# Shaping a nanobody against a DUF1353 protein

How can one binder satisfy greasy side chains and charges of both signs? That is the problem on this largely helical face of a bacterial DUF1353 domain-containing protein. Every structure and outcome here is a model's prediction, not a measurement.

Target: MKYRELRSYKYCLVEDEQRHVEIFENAHNDYISLNHGSLIIKVGFAWDGSSVPLKRFVPQWVYDFDKYCKIASLVHDSLCQLIREELLSKSHKWYIDELYRDMCIEGGMSKRRADFRYRVLRLAPDAGISIRRYPRGKIMEV

Starting nanobody: DVQLVESGGGLVQPGGSLRLSCAASESDFGYYIFAWYRQGPGEQRELVAVISSEGGTKYADSVKGRFTISRDNAKNMVYLLMSNLRPEDTAVYYCNRRIRGPWGQGTQVTVSS

In silico complex, binder last:
Amino acid sequence: MKYRELRSYKYCLVEDEQRHVEIFENAHNDYISLNHGSLIIKVGFAWDGSSVPLKRFVPQWVYDFDKYCKIASLVHDSLCQLIREELLSKSHKWYIDELYRDMCIEGGMSKRRADFRYRVLRLAPDAGISIRRYPRGKIMEV
Amino acid sequence: DVQLVESGGGLVQPGGSLRLSCAASESDFGYYIFAWYRQGPGEQRELVAVISSEGGTKYADSVKGRFTISRDNAKNMVYLLMSNLRPEDTAVYYCNRRIRGPWGQGTQVTVSS
């Protein structure tokens, strides 16, 4: 995955990403295409990765821990954006949250740490998909 | 390597029922999402049903109300109960975990009068 750090722990894709997800519904916007379980996220898409305070003062290898979360968060944020834009049913949110945990584990995160992140997501199951909470759900200028 | 072994397929008449089984060798079975897929002759593999680690389920529209996915975490098993089978359900059925590992051999289901 190729990306650029913007600010405040935000990242932007510098090439397209493709992942498979077990979602029956098709949906798309200008940056995200979900078609028969094929999720394509286009260059220029911006998302929140794992938070690291004061990133300017943290060595690059600390960010390498986050690469297992960065892909999982990319997929999670992209699917949540489709829900915020009312292009994908919010009934998929439970799967999207579990997919995040699954992708973190597959990427090498410990099961306990991944499960903790999942439980945090489930405490506020509508977080990240409420239109009122995220009125701009669009890709940020670079 | 994670291995998933499908079984329980066979030849049935329209309206019949079958239960497919998927045995997993993985000790952390309870953390994972599992899915059933199927591939008909000359067709692409398609998603049929999904089950979450906590038992939530989703189905393709073509099988809703007829198929039931379930799991037994104590036995490391995933099941697909197929009822009211139709000729268009004829396919090789595969169990898969989204992450890593090849597809198994699958199990053939044939619905024919």

Numbering is sequential along each chain, not by antibody convention. Substitutions are in the binder, and each variant is compared with the parent, the best design so far.

## 1. S53N and Y59W

What happens when two CDR2 side chains grow?

Prediction: The modelled interaction gets much weaker. S53 hydrogen-bonds to target E98 and R101. Asparagine keeps the R101 and backbone bonds but loses the side-chain bond to E98, which may matter. Position 59 only grazes target F24 either way.

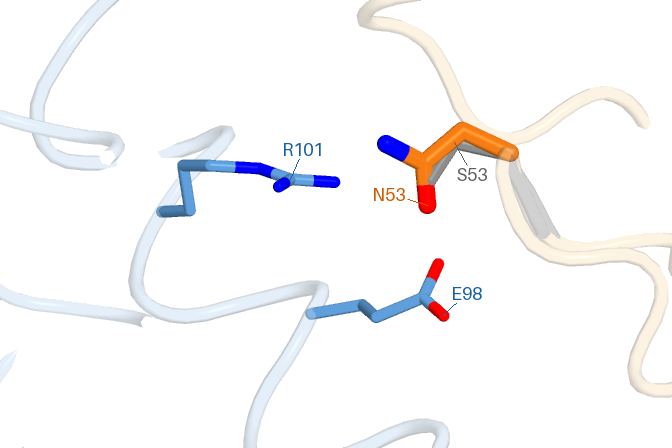
S53N near target E98 and R101, with the old side chain gray, the new orange and target residues blue. The close-ups each come from a single predicted structure, whose polar contacts are dashed; the discussion ignores those that don't recur across predictions.

## 2. Y31F and S52H

What if CDR1 drops a hydroxyl and CDR2 gains a ring?

Prediction: This variant ranks far lower and cannot be placed reliably. In the parent, Y31 lies against target K111 and D115, while S52 touches W94 and hydrogen-bonds to E98. Histidine may be too bulky there.

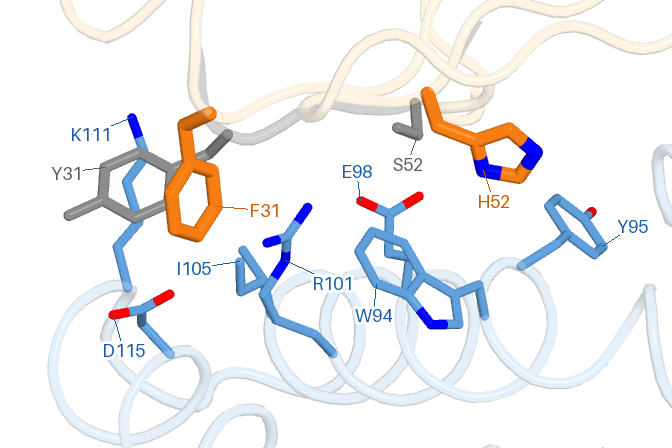
Y31F and S52H with target W94, E98, K111 and D115.

## 3. S53D and Y59F

How does CDR2 take an acid and a phenylalanine?

Prediction: Binding is predicted to diminish sharply, leaving no trustworthy pose. Aspartate could pair with target R101, but it cannot replace serine as a hydrogen-bond donor to E98 and may repel it.

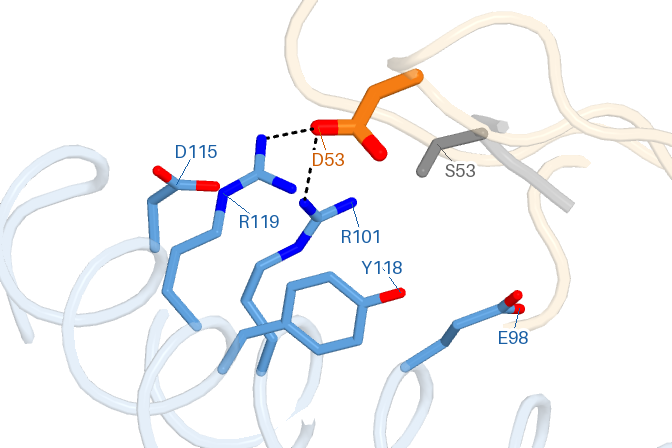
S53D beside target E98 and R101.

## 4. I33Q and Y59I

What about a polar residue in CDR1 and an aliphatic one in CDR2?

Prediction: The variant is far less likely to bind, by the model, and its position is uncertain. I33 rests on target Y95 and E98, packing that a polar amide probably suits poorly. The peripheral Y59 substitution may also contribute.

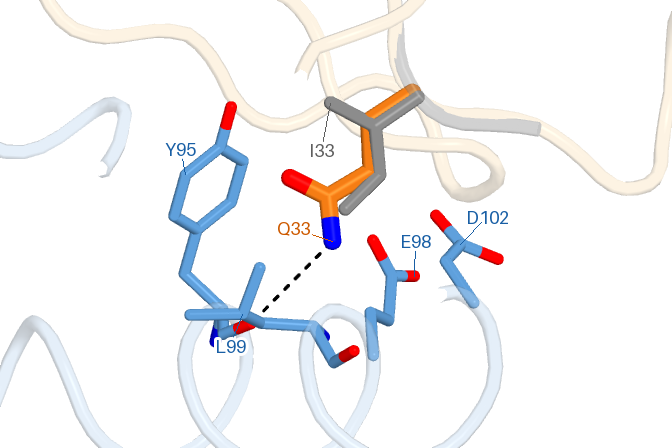
I33Q with target Y95, E98 and L99.

## 5. Y32M and S52R

How do long, flexible side chains fare in CDR1 and CDR2?

Prediction: A much weaker binder is expected, with no dependable pose. Y32 only skims target D102, I105 and K111. Arginine at 52 complements E98 in charge, but may not fit beside W94.

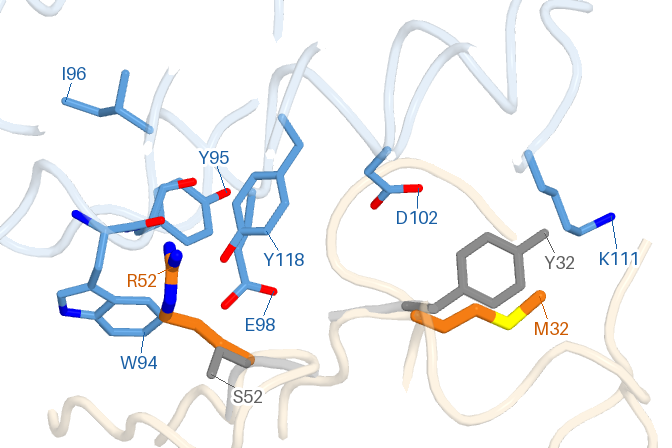
S52R and Y32M overlaid on the parent's pose, near target W94, E98 and K111.

## 6. G56R and K58M

What if CDR2's positive charge moves two positions?

Prediction: The pair is predicted to boost binding. M58 gives up lysine's hydrogen bond to target S91 but adds Y95 to its contacts with F24 and W94. R56 lies against W94, which glycine hardly reached, despite the like charge of nearby target R122. Better coverage of these aromatic rings plausibly explains the pair's gain. This variant becomes the parent.

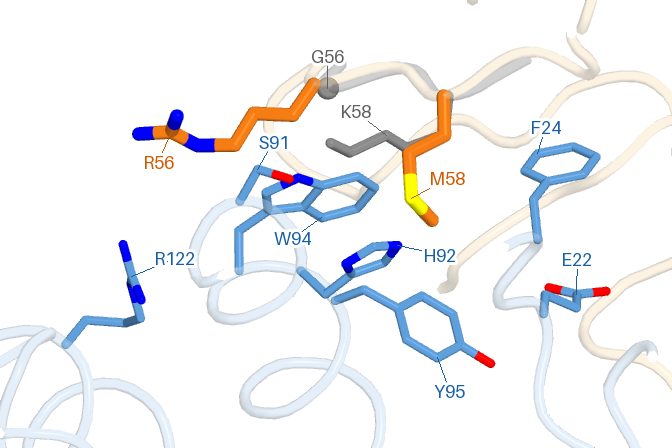
K58M and G56R with target F24, W94, Y95 and R122.

## 7. S52D and Y59F

What do aspartate and phenylalanine do at these CDR2 positions?

Prediction: The variant ranks far lower, without a settled pose. Aspartate would set a negative charge where serine bonds to target E98, so repulsion is plausible. Y59F again removes a hydroxyl at the interface's edge.

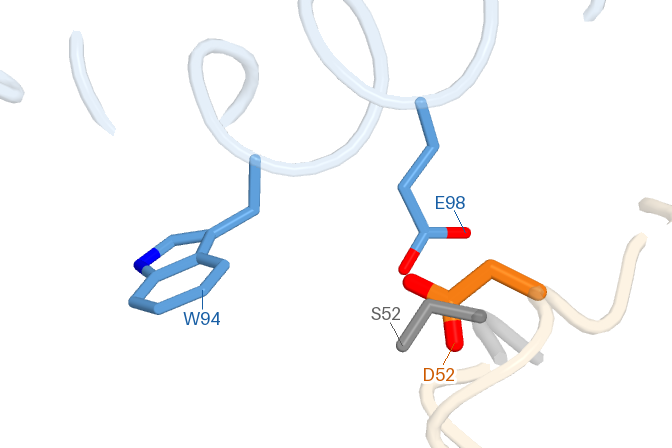
S52D beside target W94 and E98.

## 8. Y31M and S52K

How do methionine in CDR1 and lysine in CDR2 compare with the parent?

Prediction: The modelled interaction weakens greatly, and no clear pose emerges. The parent's Y31 contacts target K111 and bonds through its backbone to R101. Losing that ring may hurt, and lysine may crowd position 52.

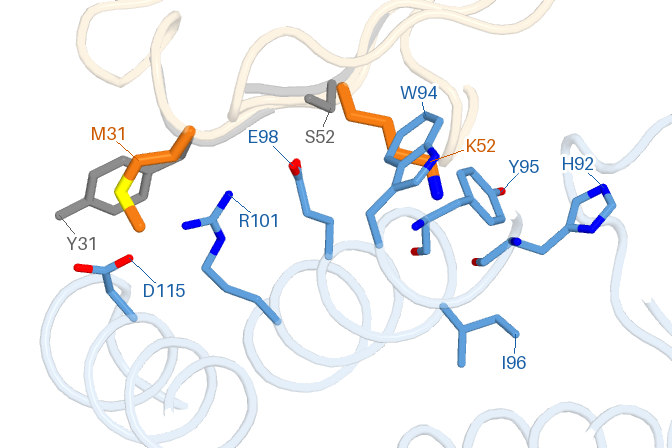
Y31M and S52K overlaid on the parent's pose, near target W94, E98 and R101.

## 9. Y31K and R100E

What follows from adding a charge in CDR1 and reversing one in CDR3?

Prediction: Binding is predicted to diminish steeply. K31 trades tyrosine's contacts for a salt bridge to target D115, and binder Y32 gains contact with D102. E100 reaches target H20, but replaces arginine's salt bridge to E106 with a like charge nearby. The new contacts apparently cannot compensate.

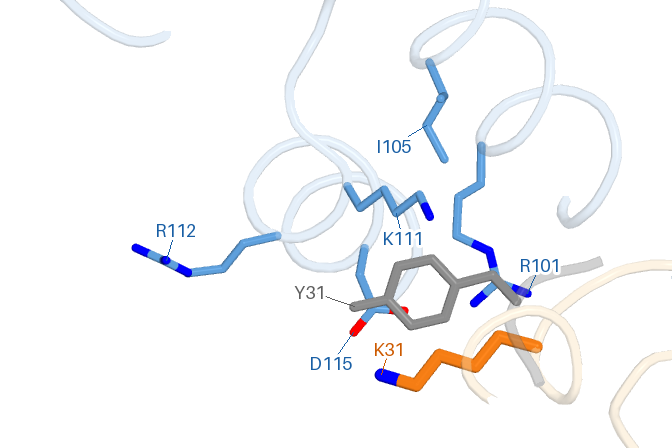
Y31K with target R101, K111 and D115.

## 10. A35P and S52D

What does proline in CDR1 do alongside aspartate in CDR2?

Prediction: This variant is far less likely to bind, by the model, which cannot place it convincingly. A35 scarcely meets target E22, but proline could distort the binder's backbone. Aspartate again risks repelling E98.

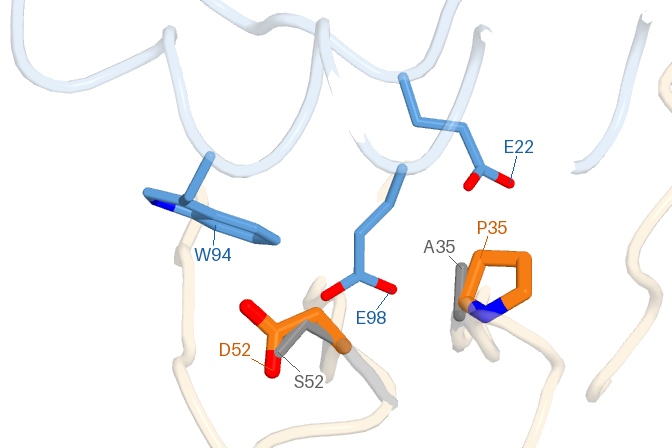
S52D and A35P overlaid on the parent's pose, with target E22, W94 and E98.

## 11. R98N and I99M

How does CDR3 respond to asparagine and methionine?

Prediction: The modelled interaction gets weaker. The parent's R98 lies against target L99 and forms salt bridges with D102 and E106, whereas asparagine only brushes E22 and L99. Methionine keeps I99's packing on target H20 but loses its backbone bond to E22. Either loss could contribute.

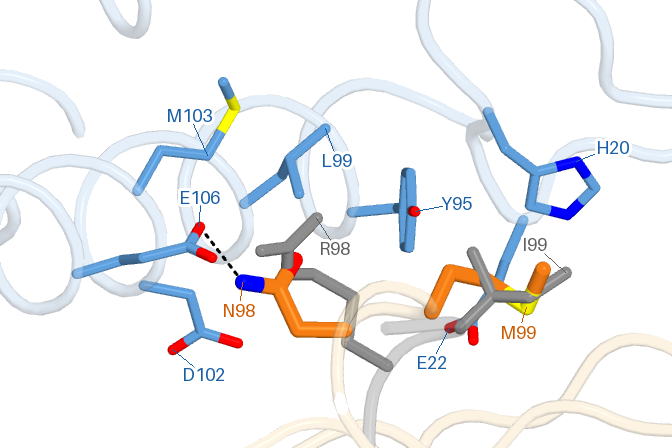
R98N and I99M with target H20, E22, D102 and E106.

## 12. D28F and I33H

What if CDR1 gains two rings?

Prediction: The variant ranks far lower, with its pose unresolved. Phenylalanine cannot reproduce D28's salt bridge to target K111, and polar histidine may fit poorly against Y95.

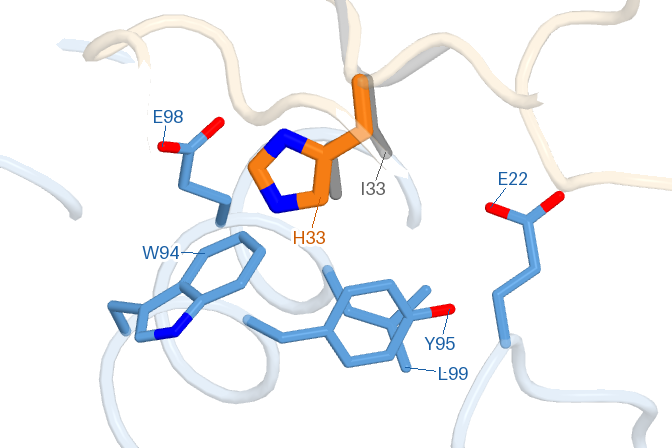
I33H overlaid on the parent's pose, beside target Y95 and E98.

## 13. D28E and R98S

What about a longer acid in CDR1 and a shorter residue in CDR3?

Prediction: It ranks about level, and the parent stays. E28 preserves the salt bridge to target K111. S98 loses both of arginine's bridges but hydrogen-bonds to E22. Binder A35 gains contact with E22, and I99 shifts from target H20 to M103. R98's bridges therefore seem replaceable.

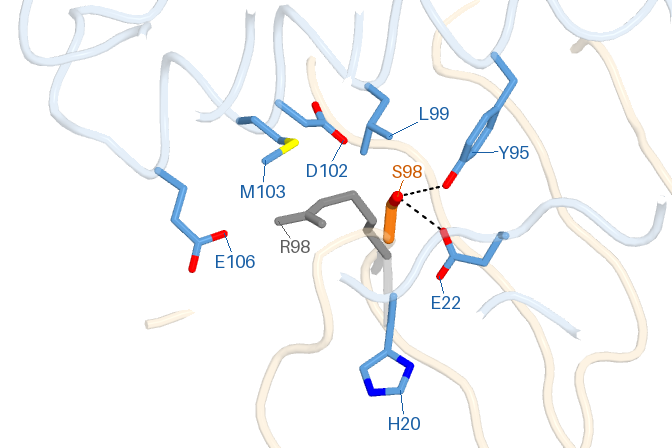
R98S with target E22, D102 and E106.

## 14. S52K and S53N

What happens when both neighbouring CDR2 serines change?

Prediction: A far weaker binder is expected, and no credible pose is found. Both serines hydrogen-bond to target E98, and larger replacements probably disrupt that close approach.

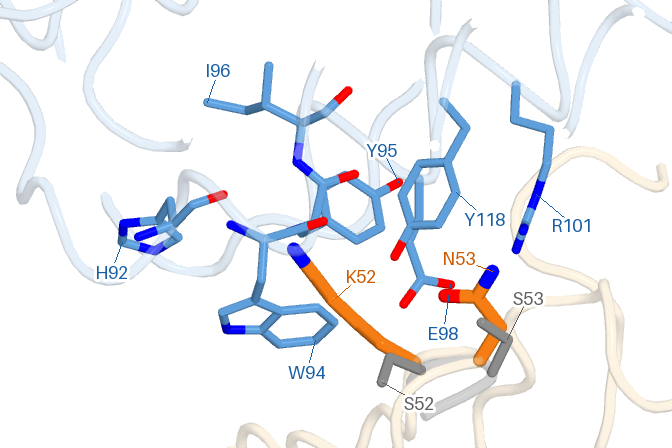
S52K and S53N overlaid on the parent's pose, near target W94, E98 and R101.

## 15. I33T and R100Q

How do neutral polar residues serve in CDR1 and CDR3?

Prediction: The modelled interaction becomes much weaker. T33 still touches target Y95 and hydrogen-bonds to E98, while binder S52 loses its E98 bond. Q100 holds no lasting contact, although binder R97 takes over the bridge to E106. Reduced packing at 33 and 100 may be the cost.

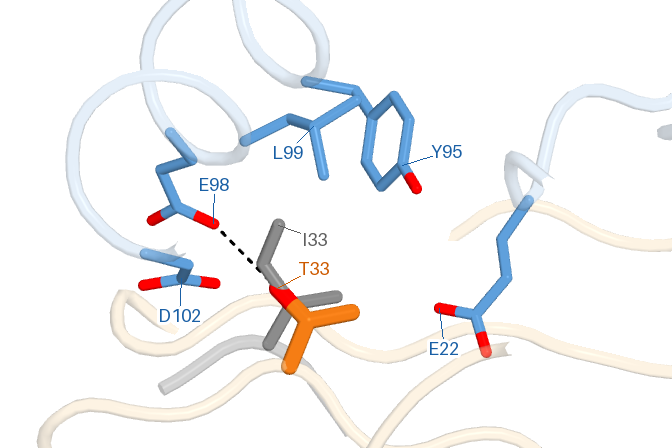
I33T with target Y95 and E98.

## 16. Y32F and S52G

What if CDR1 and CDR2 each shed a hydroxyl?

Prediction: The variant is expected to be a stronger binder, and both substitutions are kept. F32 exchanges a hydrogen bond to target K111 for packing against I105 and K111. G52 gives up serine's E98 bond and hardly contacts the target. Binder I33 now reaches L99, and E54 no longer sits near the like-charged E98. Glycine may let the loops settle better, though neither substitution is tested alone.

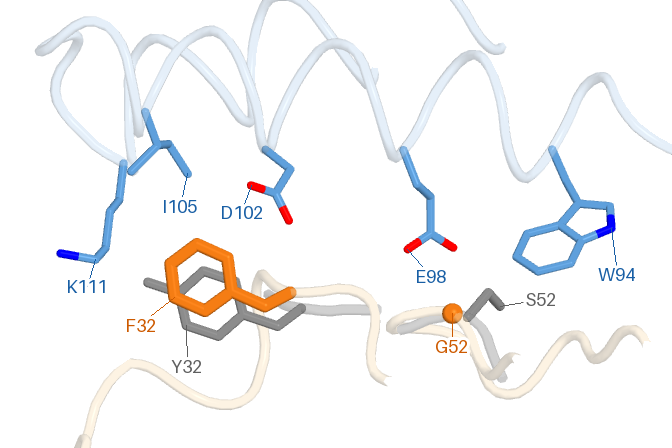
Y32F and S52G with target W94, E98, I105 and K111.

## What does this target want?

The best design carries Y32F, S52G, G56R and K58M, and ranks far above the start, with a confidently predicted interface.

Final nanobody: DVQLVESGGGLVQPGGSLRLSCAASESDFGYFIFAWYRQGPGEQRELVAVIGSEGRTMYADSVKGRFTISRDNAKNMVYLLMSNLRPEDTAVYYCNRRIRGPWGQGTQVTVSS

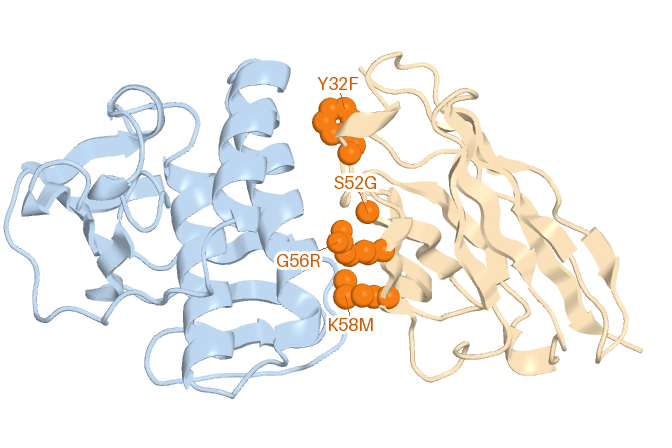
The final complex, target pale blue and binder pale orange, with changed side chains as orange spheres.

The predictions favor nonpolar packing from binder I33, L47, V50 and M58 across target F24, W94, Y95 and L99, with R56 against W94 and F32 against I105. Around this they favor an acid at 28 for target K111, tyrosine at 31, serine at 53 for E98 and R101, and arginine at 100 for E106. Binder Y37 and E54 supply untested hydrogen bonds, to target H20 and E22 and to Y118 respectively. Position 98 appears more flexible, and 52 does best small.

The predictions argue against bulk or charge at 52, polar residues at 33, and acids facing E98 or E106. Every variant altering Y59 also ranks far lower, which its marginal contact does not explain. Because all substitutions come in pairs, these single-position preferences remain inferences.